Engineer: The target is the molybdopterin synthase sulfur carrier subunit from Planctomycetota: MEVQVRLFAGFREGRFNRRAVEVPDGSCLGDLFEQLDLPKGRATIRMVNGRHAELDCPLAADDVVAIFPAIAGG

The starting binder is a nanobody, numbered sequentially: QVQLVESGGGLVQAGGSLRLSCAASGSGFIIDLIGWYRQAPGKQRDFLAVIDLDGDPYYADSVKGRFTISRDNAKNTAYLQMNSLKVEDTAVYYCAALIEWPVRESYWGQGTQVTVSS

Backbone model:
């Protein structure tokens, strides 16, 4: 299945800004992170279809995944 | 040092519109990512929208279609156009900025109150 991945800021380096990414059916967000070699730490905001998501969030075809740095402070 | 100043908040009736501005003061910086967040009393701070240096926006599901983020890089200013406002949109609205180079730093504004009356 394909999901739409948007990477922001430093996550783009060595990767891409936007890409349709093929993942196995039944993949979760954490599987996508491993496939893209993305850091899983607390400094990362993870959004699926405009809502915050945990790494165990199951993915569906045509989901929009956005990944950007947490803005510290506040 | 970068300072962020929000403006444009106030009292508005439900169904109305407001335009918030976030002006970044300082020199010698490029702001890689600007975002808008809000916090209602007794609630956690909620993500609303971010916009990158190329003007490519991303929105939280709760505001998509009603709110529009934009930026003017020449003025180091970001905007949040808020339409079809609801009482639930009542909150303090914060802008935040991420600067990646030369050292990654982030900054928050002091916030601007938006109150939506029924």
């Amino acid at each position: 299945m394909e999901v739409q991945v948007r990477l922001f800021a430093g996550f783009r380096e060595g990767r891409f800004n936007r890409r349709a990414v093929e993942v196995p059916d039944g993949s979760c967000l954490g599987d996508l992170f491993e496939q893209l070699d993305l850091p899983k730490g607390r400094a990362t905001i993870r959004m699926v279809n405009g809502r915050h998501a945990e790494l165990d969030c199951p993915l569906a075809a045509d989901d929009v995944v956005a990944i950007f740095p947490a803005i510290a402070g506040g | 040092q970068v300072q962020l100043v929000e403006s444009g908040g106030g009292l508005v009736q439900a169904g109305g519109s407001l335009r918030l501005s976030c002006a970044a003061s300082g020199s010698g910086f490029i702001i890689d990512l600007i975002g808008w967040y809000r916090q209602a009393p007794g609630k956690q701070r909620d993500f609303l929208a971010v916009i990158d240096l190329d003007g490519d926006p991303y929105y939280a599901d709760s505001v998509k279609g009603r709110f529009t983020i934009s930026r003017d890089n020449a003025k180091n200013t970001a905007y949040l156009q808020m339409n079809s406002l609801k009482v639930e949109d009542t909150a303090v609205y914060y802008c935040a900025a991420l600067i990646e180079w030369p050292v990654r730093e982030s900054y928050w504004g002091q916030g601007t109150q938006v109150t939506v009356s029924s």

Analyst: Every structure and outcome here reflects a computed view of the interface, not a laboratory measurement.

Engineer: The first mutant changes binder proline 57 to aspartate and leucine 98 to tyrosine. Pro57 in CDR2 makes a backbone hydrogen bond to target Arg6, and Leu98 in CDR3 rests against target Pro69. Is this an upgrade over the starting design?

Analyst: Yes, it's a predicted upgrade, and both changes carry forward. Asp57 keeps the backbone bond, while Tyr98 covers target Ala9 and Pro69 and hydrogen-bonds to target Arg42. Its larger, polar-tipped ring may explain the gain, though neither change is tested alone.

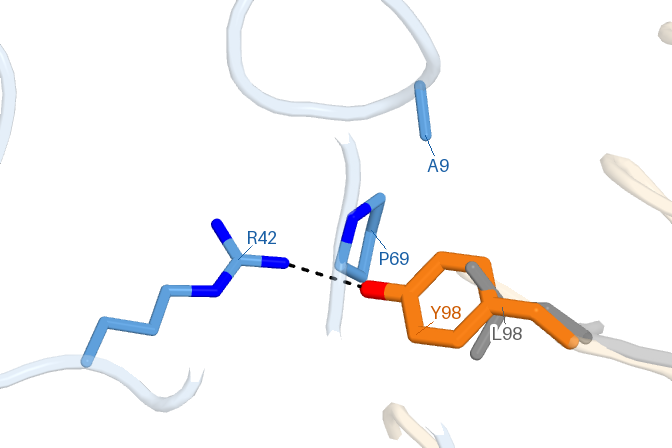
Leucine 98 to tyrosine, with the old side chain gray, the new one orange, and target Ala9, Arg42 and Pro69 blue. Each close-up shows one of several predicted models, with close polar atoms joined by dashes; a bond that most other predictions lack is treated as absent in the text.

Engineer: Binder Tyr58 in CDR2 touches target Arg6, Phe8, Met47, Ala66 and Phe68, and hydrogen-bonds to the target's Gly50 backbone. If a tyrosine 58 to arginine mutant were built, would it beat the best design so far?

Analyst: Probably not; it is predicted to fall far short. No reliable bound arrangement emerges. A flexible, charged chain likely makes a poor substitute for a ring on this largely hydrophobic patch.

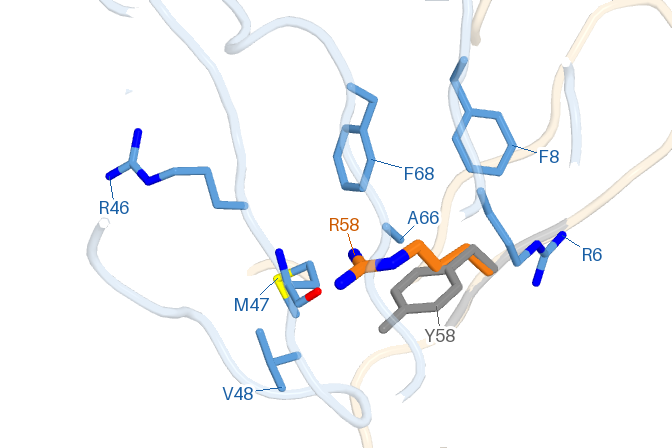
Tyrosine 58 to arginine, overlaid on the earlier pose, with target Arg6, Phe8, Met47, Ala66 and Phe68.

Engineer: Its neighbor Tyr59 only grazes target Gly50. With a change of tyrosine 59 to valine, which way would binding move?

Analyst: Downward, by the prediction. Val59 has no stable target contact, and binder Asp61 loses its salt bridge to target Arg51. The tyrosine may help indirectly by supporting this stretch of the binder.

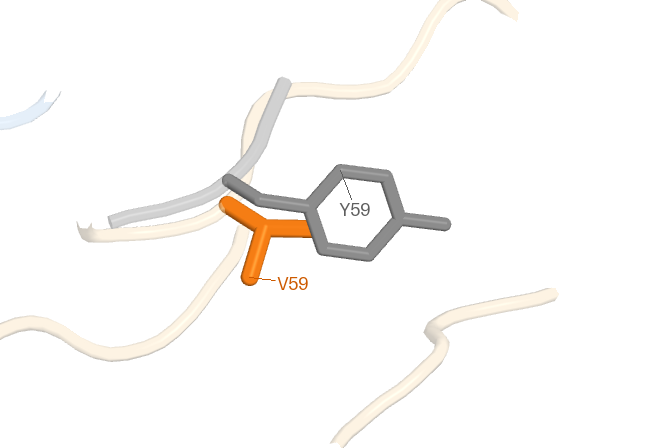
Tyrosine 59 to valine, with no target residue near enough to draw.

Engineer: Binder Val50 in CDR2 sits against target Phe68. Is valine 50 to isoleucine predicted to improve on the best design so far?

Analyst: Yes, an improvement, and it is kept. Ile50 reaches target Phe8 as well as Phe68, so its extra carbon probably fills space beside the two rings.

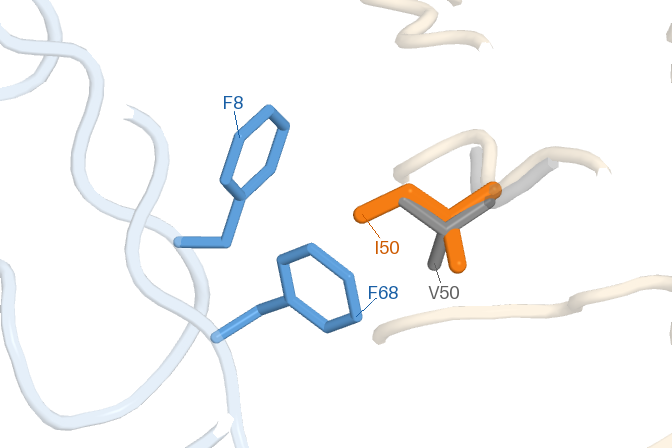
Valine 50 to isoleucine beside target Phe8 and Phe68.

Engineer: Binder Ser106 in CDR3 contacts target Ile71 and hydrogen-bonds to the target's Ala72 backbone. Tell me plainly whether serine 106 to glycine helps or harms binding.

Analyst: Neither, really, in the prediction, so serine stays. Gly106 loses the bond and only brushes target Ile71, suggesting that those serine contacts contribute little.

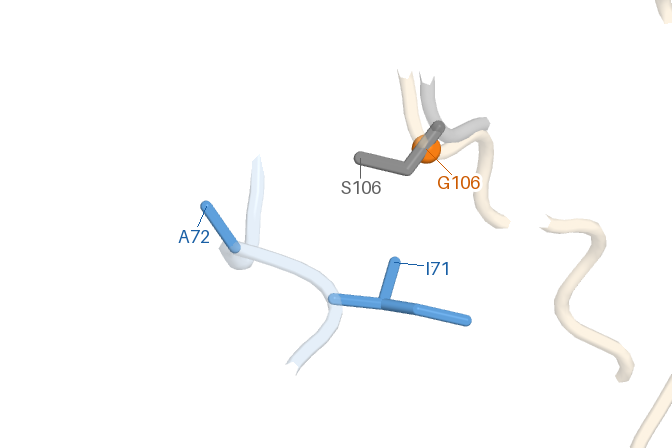
Serine 106 to glycine near target Ile71 and Ala72.

Engineer: Now take leucine 33 to isoleucine, aspartate 57 to serine, alanine 96 to leucine and glutamate 100 to glutamine. Leu33 in CDR1 touches target Phe8, Ala9 and Pro69, and Asp57 bonds to target Arg6. In CDR3, Ala96 meets target Ile71, and Glu100 bonds to the target's Gly10 backbone. Is this an upgrade?

Analyst: No, it's a large predicted downgrade. Ser57 and Leu96 retain their positions' contacts, but Ile33 and Gln100 only skim the target. Looser packing at position 33 may contribute, though four simultaneous changes obscure the cause.

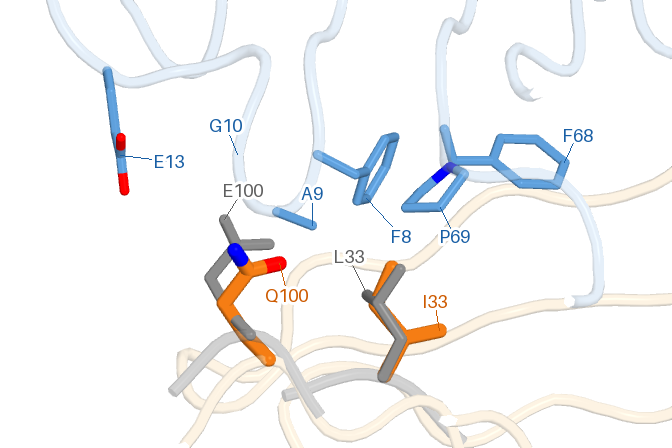
Leucine 33 to isoleucine and glutamate 100 to glutamine, with target Phe8, Ala9, Gly10, Glu13, Phe68 and Pro69.

Engineer: Starting from those same Leu33 and Asp57 contacts, would leucine 33 to valine with aspartate 57 to asparagine beat the best design so far?

Analyst: Probably not; it is expected to fall short. Asn57 preserves the backbone bond, but Val33 manages only slight contact with target Ala9. Valine is plausibly too short, although losing the aspartate's charge could also matter.

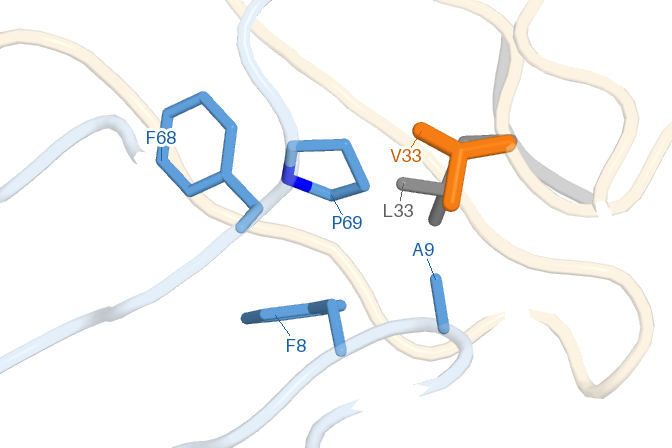
Leucine 33 to valine with target Phe8, Ala9, Phe68 and Pro69.

Engineer: Suppose the only change is leucine 33 to phenylalanine, where leucine meets target Phe8, Ala9 and Pro69. Where would binding move?

Analyst: Probably nowhere; the prediction stays flat, and leucine remains. Phe33 trades target Phe8 for Phe68 and Ile71, while binder Tyr58 loses touch with target Phe68. The ring seems to redistribute packing without a net gain.

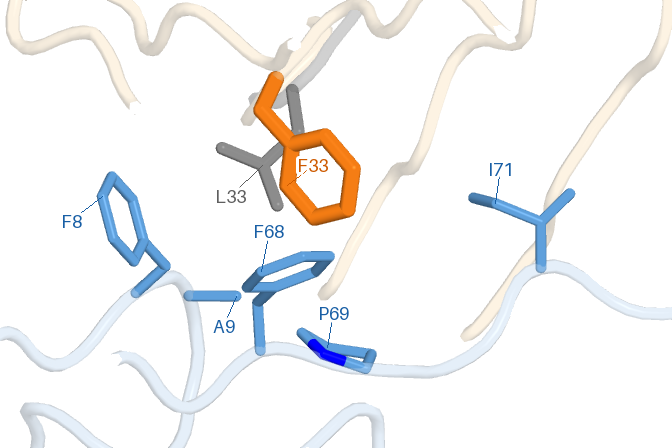
Leucine 33 to phenylalanine among target Phe8, Ala9, Phe68, Pro69 and Ile71.

Engineer: Consider leucine 33 to tyrosine, tyrosine 58 to glycine, tyrosine 59 to arginine and arginine 104 to tyrosine. Leu33 and Tyr58 both contact target Phe8, Tyr59 grazes target Gly50, and Arg104 in CDR3 has no regular partner. Is an improvement predicted?

Analyst: No, a big step backward, with no trustworthy pose from which to read contacts. Removing the Tyr58 ring is a reasonable suspect, but the other changes may share the blame.

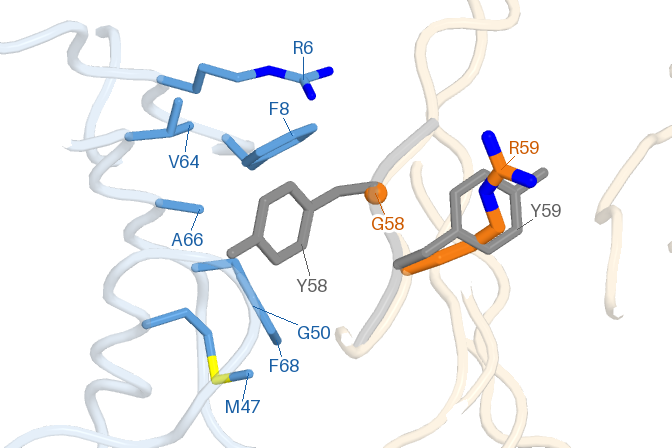
Tyrosine 58 to glycine and tyrosine 59 to arginine, overlaid on the earlier pose, with target Arg6, Phe8, Met47, Gly50 and Phe68.

Engineer: Within CDR3, try alanine 96 to tyrosine, tyrosine 98 to lysine, tryptophan 101 to lysine and arginine 104 to tyrosine. Ala96 touches target Ile71, Tyr98 covers target Ala9 and Pro69, and the other two lack lasting contacts. Does this help or harm?

Analyst: It harms predicted binding greatly. Tyr96 still meets target Ile71, but Lys98 keeps only target Pro69, and binder Ser106 loses its hydrogen bond. Lys101 and Tyr104 find no steady partners. Losing the ring at 98 or crowding at 96 could be responsible.

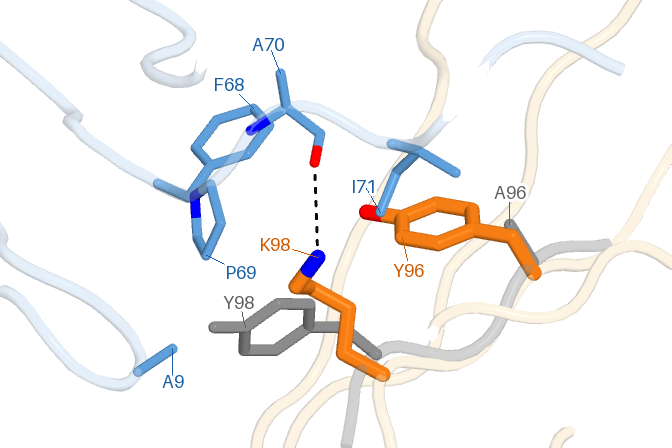
Tyrosine 98 to lysine and alanine 96 to tyrosine, with target Ala9, Phe68, Pro69, Ala70 and Ile71.

Engineer: Another mutant combines aspartate 52 to arginine, tyrosine 58 to glutamine, serine 106 to asparagine and tyrosine 107 to arginine. Asp52 in CDR2 forms a salt bridge with target Arg12, Tyr58 covers the hydrophobic patch, and Ser106 and Tyr107 lie by target Ile71. Is it an upgrade?

Analyst: No, it's a severe computed downgrade, and the binder's placement is uncertain. Putting a positive charge near target Arg12 and removing the Tyr58 ring are both plausible causes.

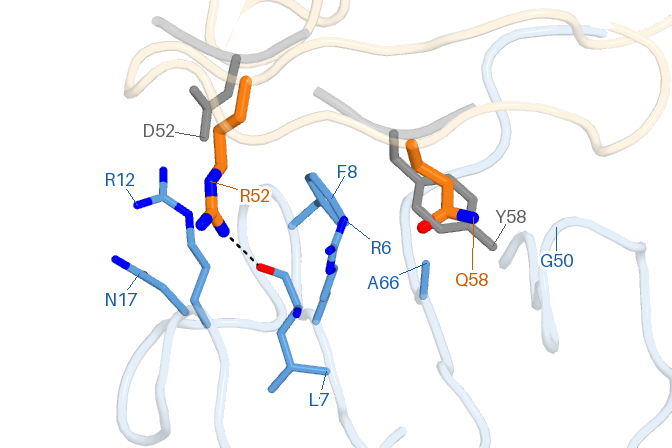
Tyrosine 58 to glutamine and aspartate 52 to arginine, with target Arg6, Phe8, Arg12, Gly50 and Ala66.

Engineer: Binder Tyr58 lies against target Arg6 as well as that patch. Would tyrosine 58 to aspartate alone beat the best design so far?

Analyst: Probably not; its modelled binding is far worse. Asp58 forms a salt bridge with target Arg6, but binder Asp56 loses its own. Contacts with target Phe8 and Ala66 survive, while those with Met47, Phe68 and Gly50 disappear. A charge pair apparently cannot replace the tyrosine's broad coverage.

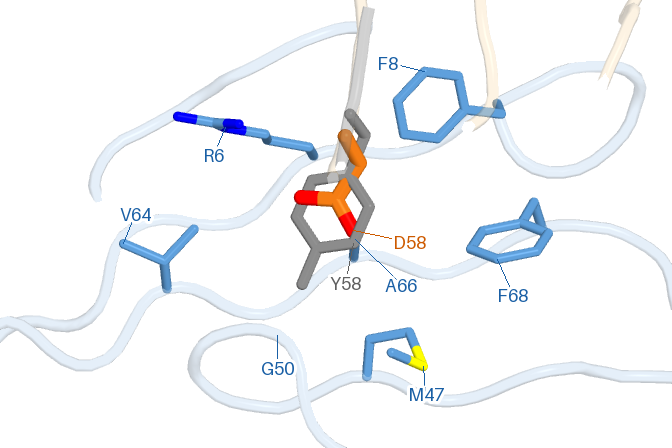
Tyrosine 58 to aspartate with target Arg6, Phe8, Met47, Gly50, Ala66 and Phe68.

Engineer: Binder Tyr107 in CDR3 just brushes target Ile71. With tyrosine 107 to tryptophan, which direction would binding take?

Analyst: It is predicted to stay level, so tyrosine stays. Trp107 remains at the fringe, where a larger ring seems to have little to grip.

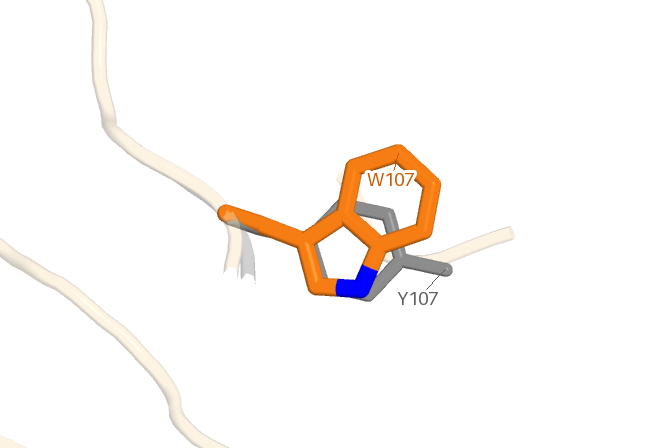
Tyrosine 107 to tryptophan, with no target residue close enough to show.

Engineer: Next come isoleucine 30 to serine, glutamate 100 to leucine, tryptophan 101 to arginine and serine 106 to glycine. Ile30 in CDR1 and Trp101 have no stable contacts. Glu100 bonds to target Gly10 but sits near the like charge of target Glu13, and Ser106 bonds to target Ala72. Is this predicted to be an improvement?

Analyst: Yes, an improvement, and all four carry forward. Binder Arg101 and Arg104 now both form salt bridges with target Glu13. Leu100 and Gly106 touch the target only lightly, and Ser30 stays unengaged. Replacing repulsion with attraction around target Glu13 is the likeliest explanation, though no single change can be credited.

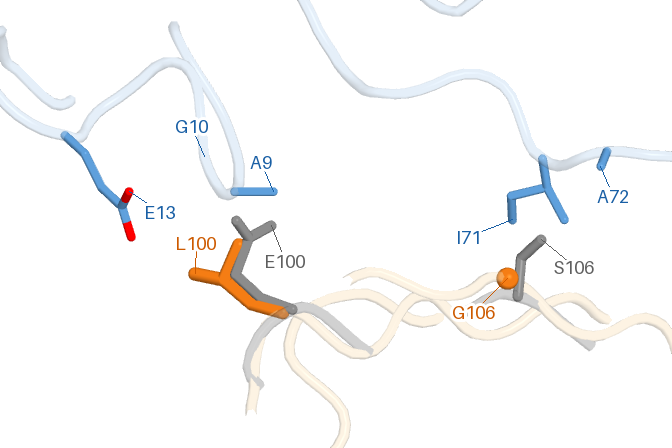
Glutamate 100 to leucine and serine 106 to glycine, with target Ala9, Gly10, Glu13, Ile71 and Ala72.

Engineer: Binder Asp52 still pairs with target Arg12. Plainly, does aspartate 52 to histidine help or harm?

Analyst: Neither, as modelled, so aspartate remains. His52 lies against target Phe8 and Arg12, hydrogen-bonding to that arginine and the target's Ala9 backbone. Binder Asp54 picks up a salt bridge to target Arg12, which may help offset the lost one.

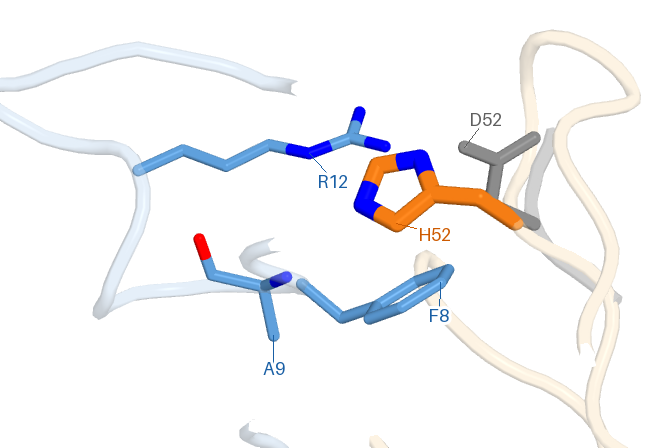
Aspartate 52 to histidine beside target Phe8, Ala9 and Arg12.

Engineer: Binder Leu33 still touches target Phe8, Ala9 and Pro69. With CDR3 now altered, is leucine 33 to phenylalanine an upgrade over the best design so far?

Analyst: No, it's a predicted sideways move and isn't kept. Phe33 contacts target Ala9, Phe68, Pro69 and Ile71, while binder Tyr58 again loses target Phe68. The gains and losses appear to cancel.

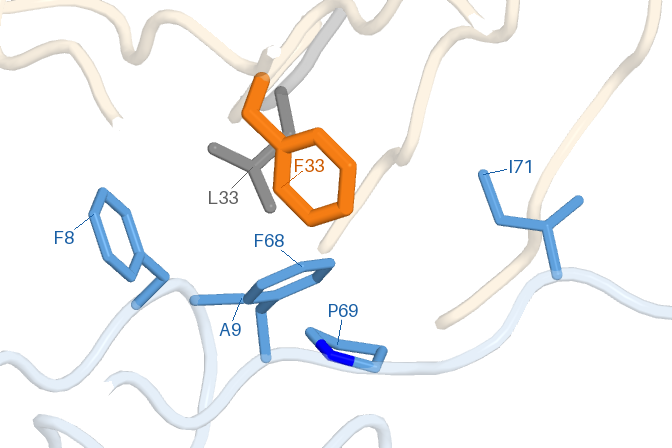
Leucine 33 to phenylalanine with target Phe8, Ala9, Phe68, Pro69 and Ile71.

Engineer: Which design is best overall?

Analyst: The one carrying Ser30, Ile50, Asp57, Tyr98, Leu100, Arg101 and Gly106. Its interface is confidently modelled, and it is predicted to bind far better than the start: QVQLVESGGGLVQAGGSLRLSCAASGSGFSIDLIGWYRQAPGKQRDFLAIIDLDGDDYYADSVKGRFTISRDNAKNTAYLQMNSLKVEDTAVYYCAAYILRPVREGYWGQGTQVTVSS

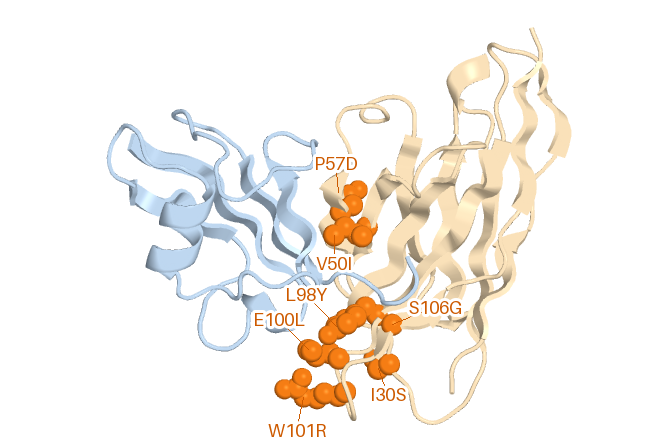
The final complex, with the target pale blue, the binder pale orange, and side chains that differ from the start as orange spheres.

Engineer: What does this target want from a binder?

Analyst: The predictions favor a hydrophobic center over target Phe8, Met47 and Phe68, built from binder Tyr58, Phe47, Ile50 and a leucine or phenylalanine at 33. Beside it, the aromatic binder residues Tyr98 and Trp108 together cover target Ala9, Pro69 and Ile71.

Around that center, they favor complementary charges. Binder Asp52, Asp56 and Asp61 meet the target's arginines, with histidine tolerated at 52, and binder Arg101 and Arg104 meet target Glu13.

They argue most strongly against replacing binder Tyr58, and also against valine at 59. Less certainly, because the evidence comes from combined changes, they disfavor valine or isoleucine at 33, losing the ring at 98, and placing like charges near target Arg12 or Glu13.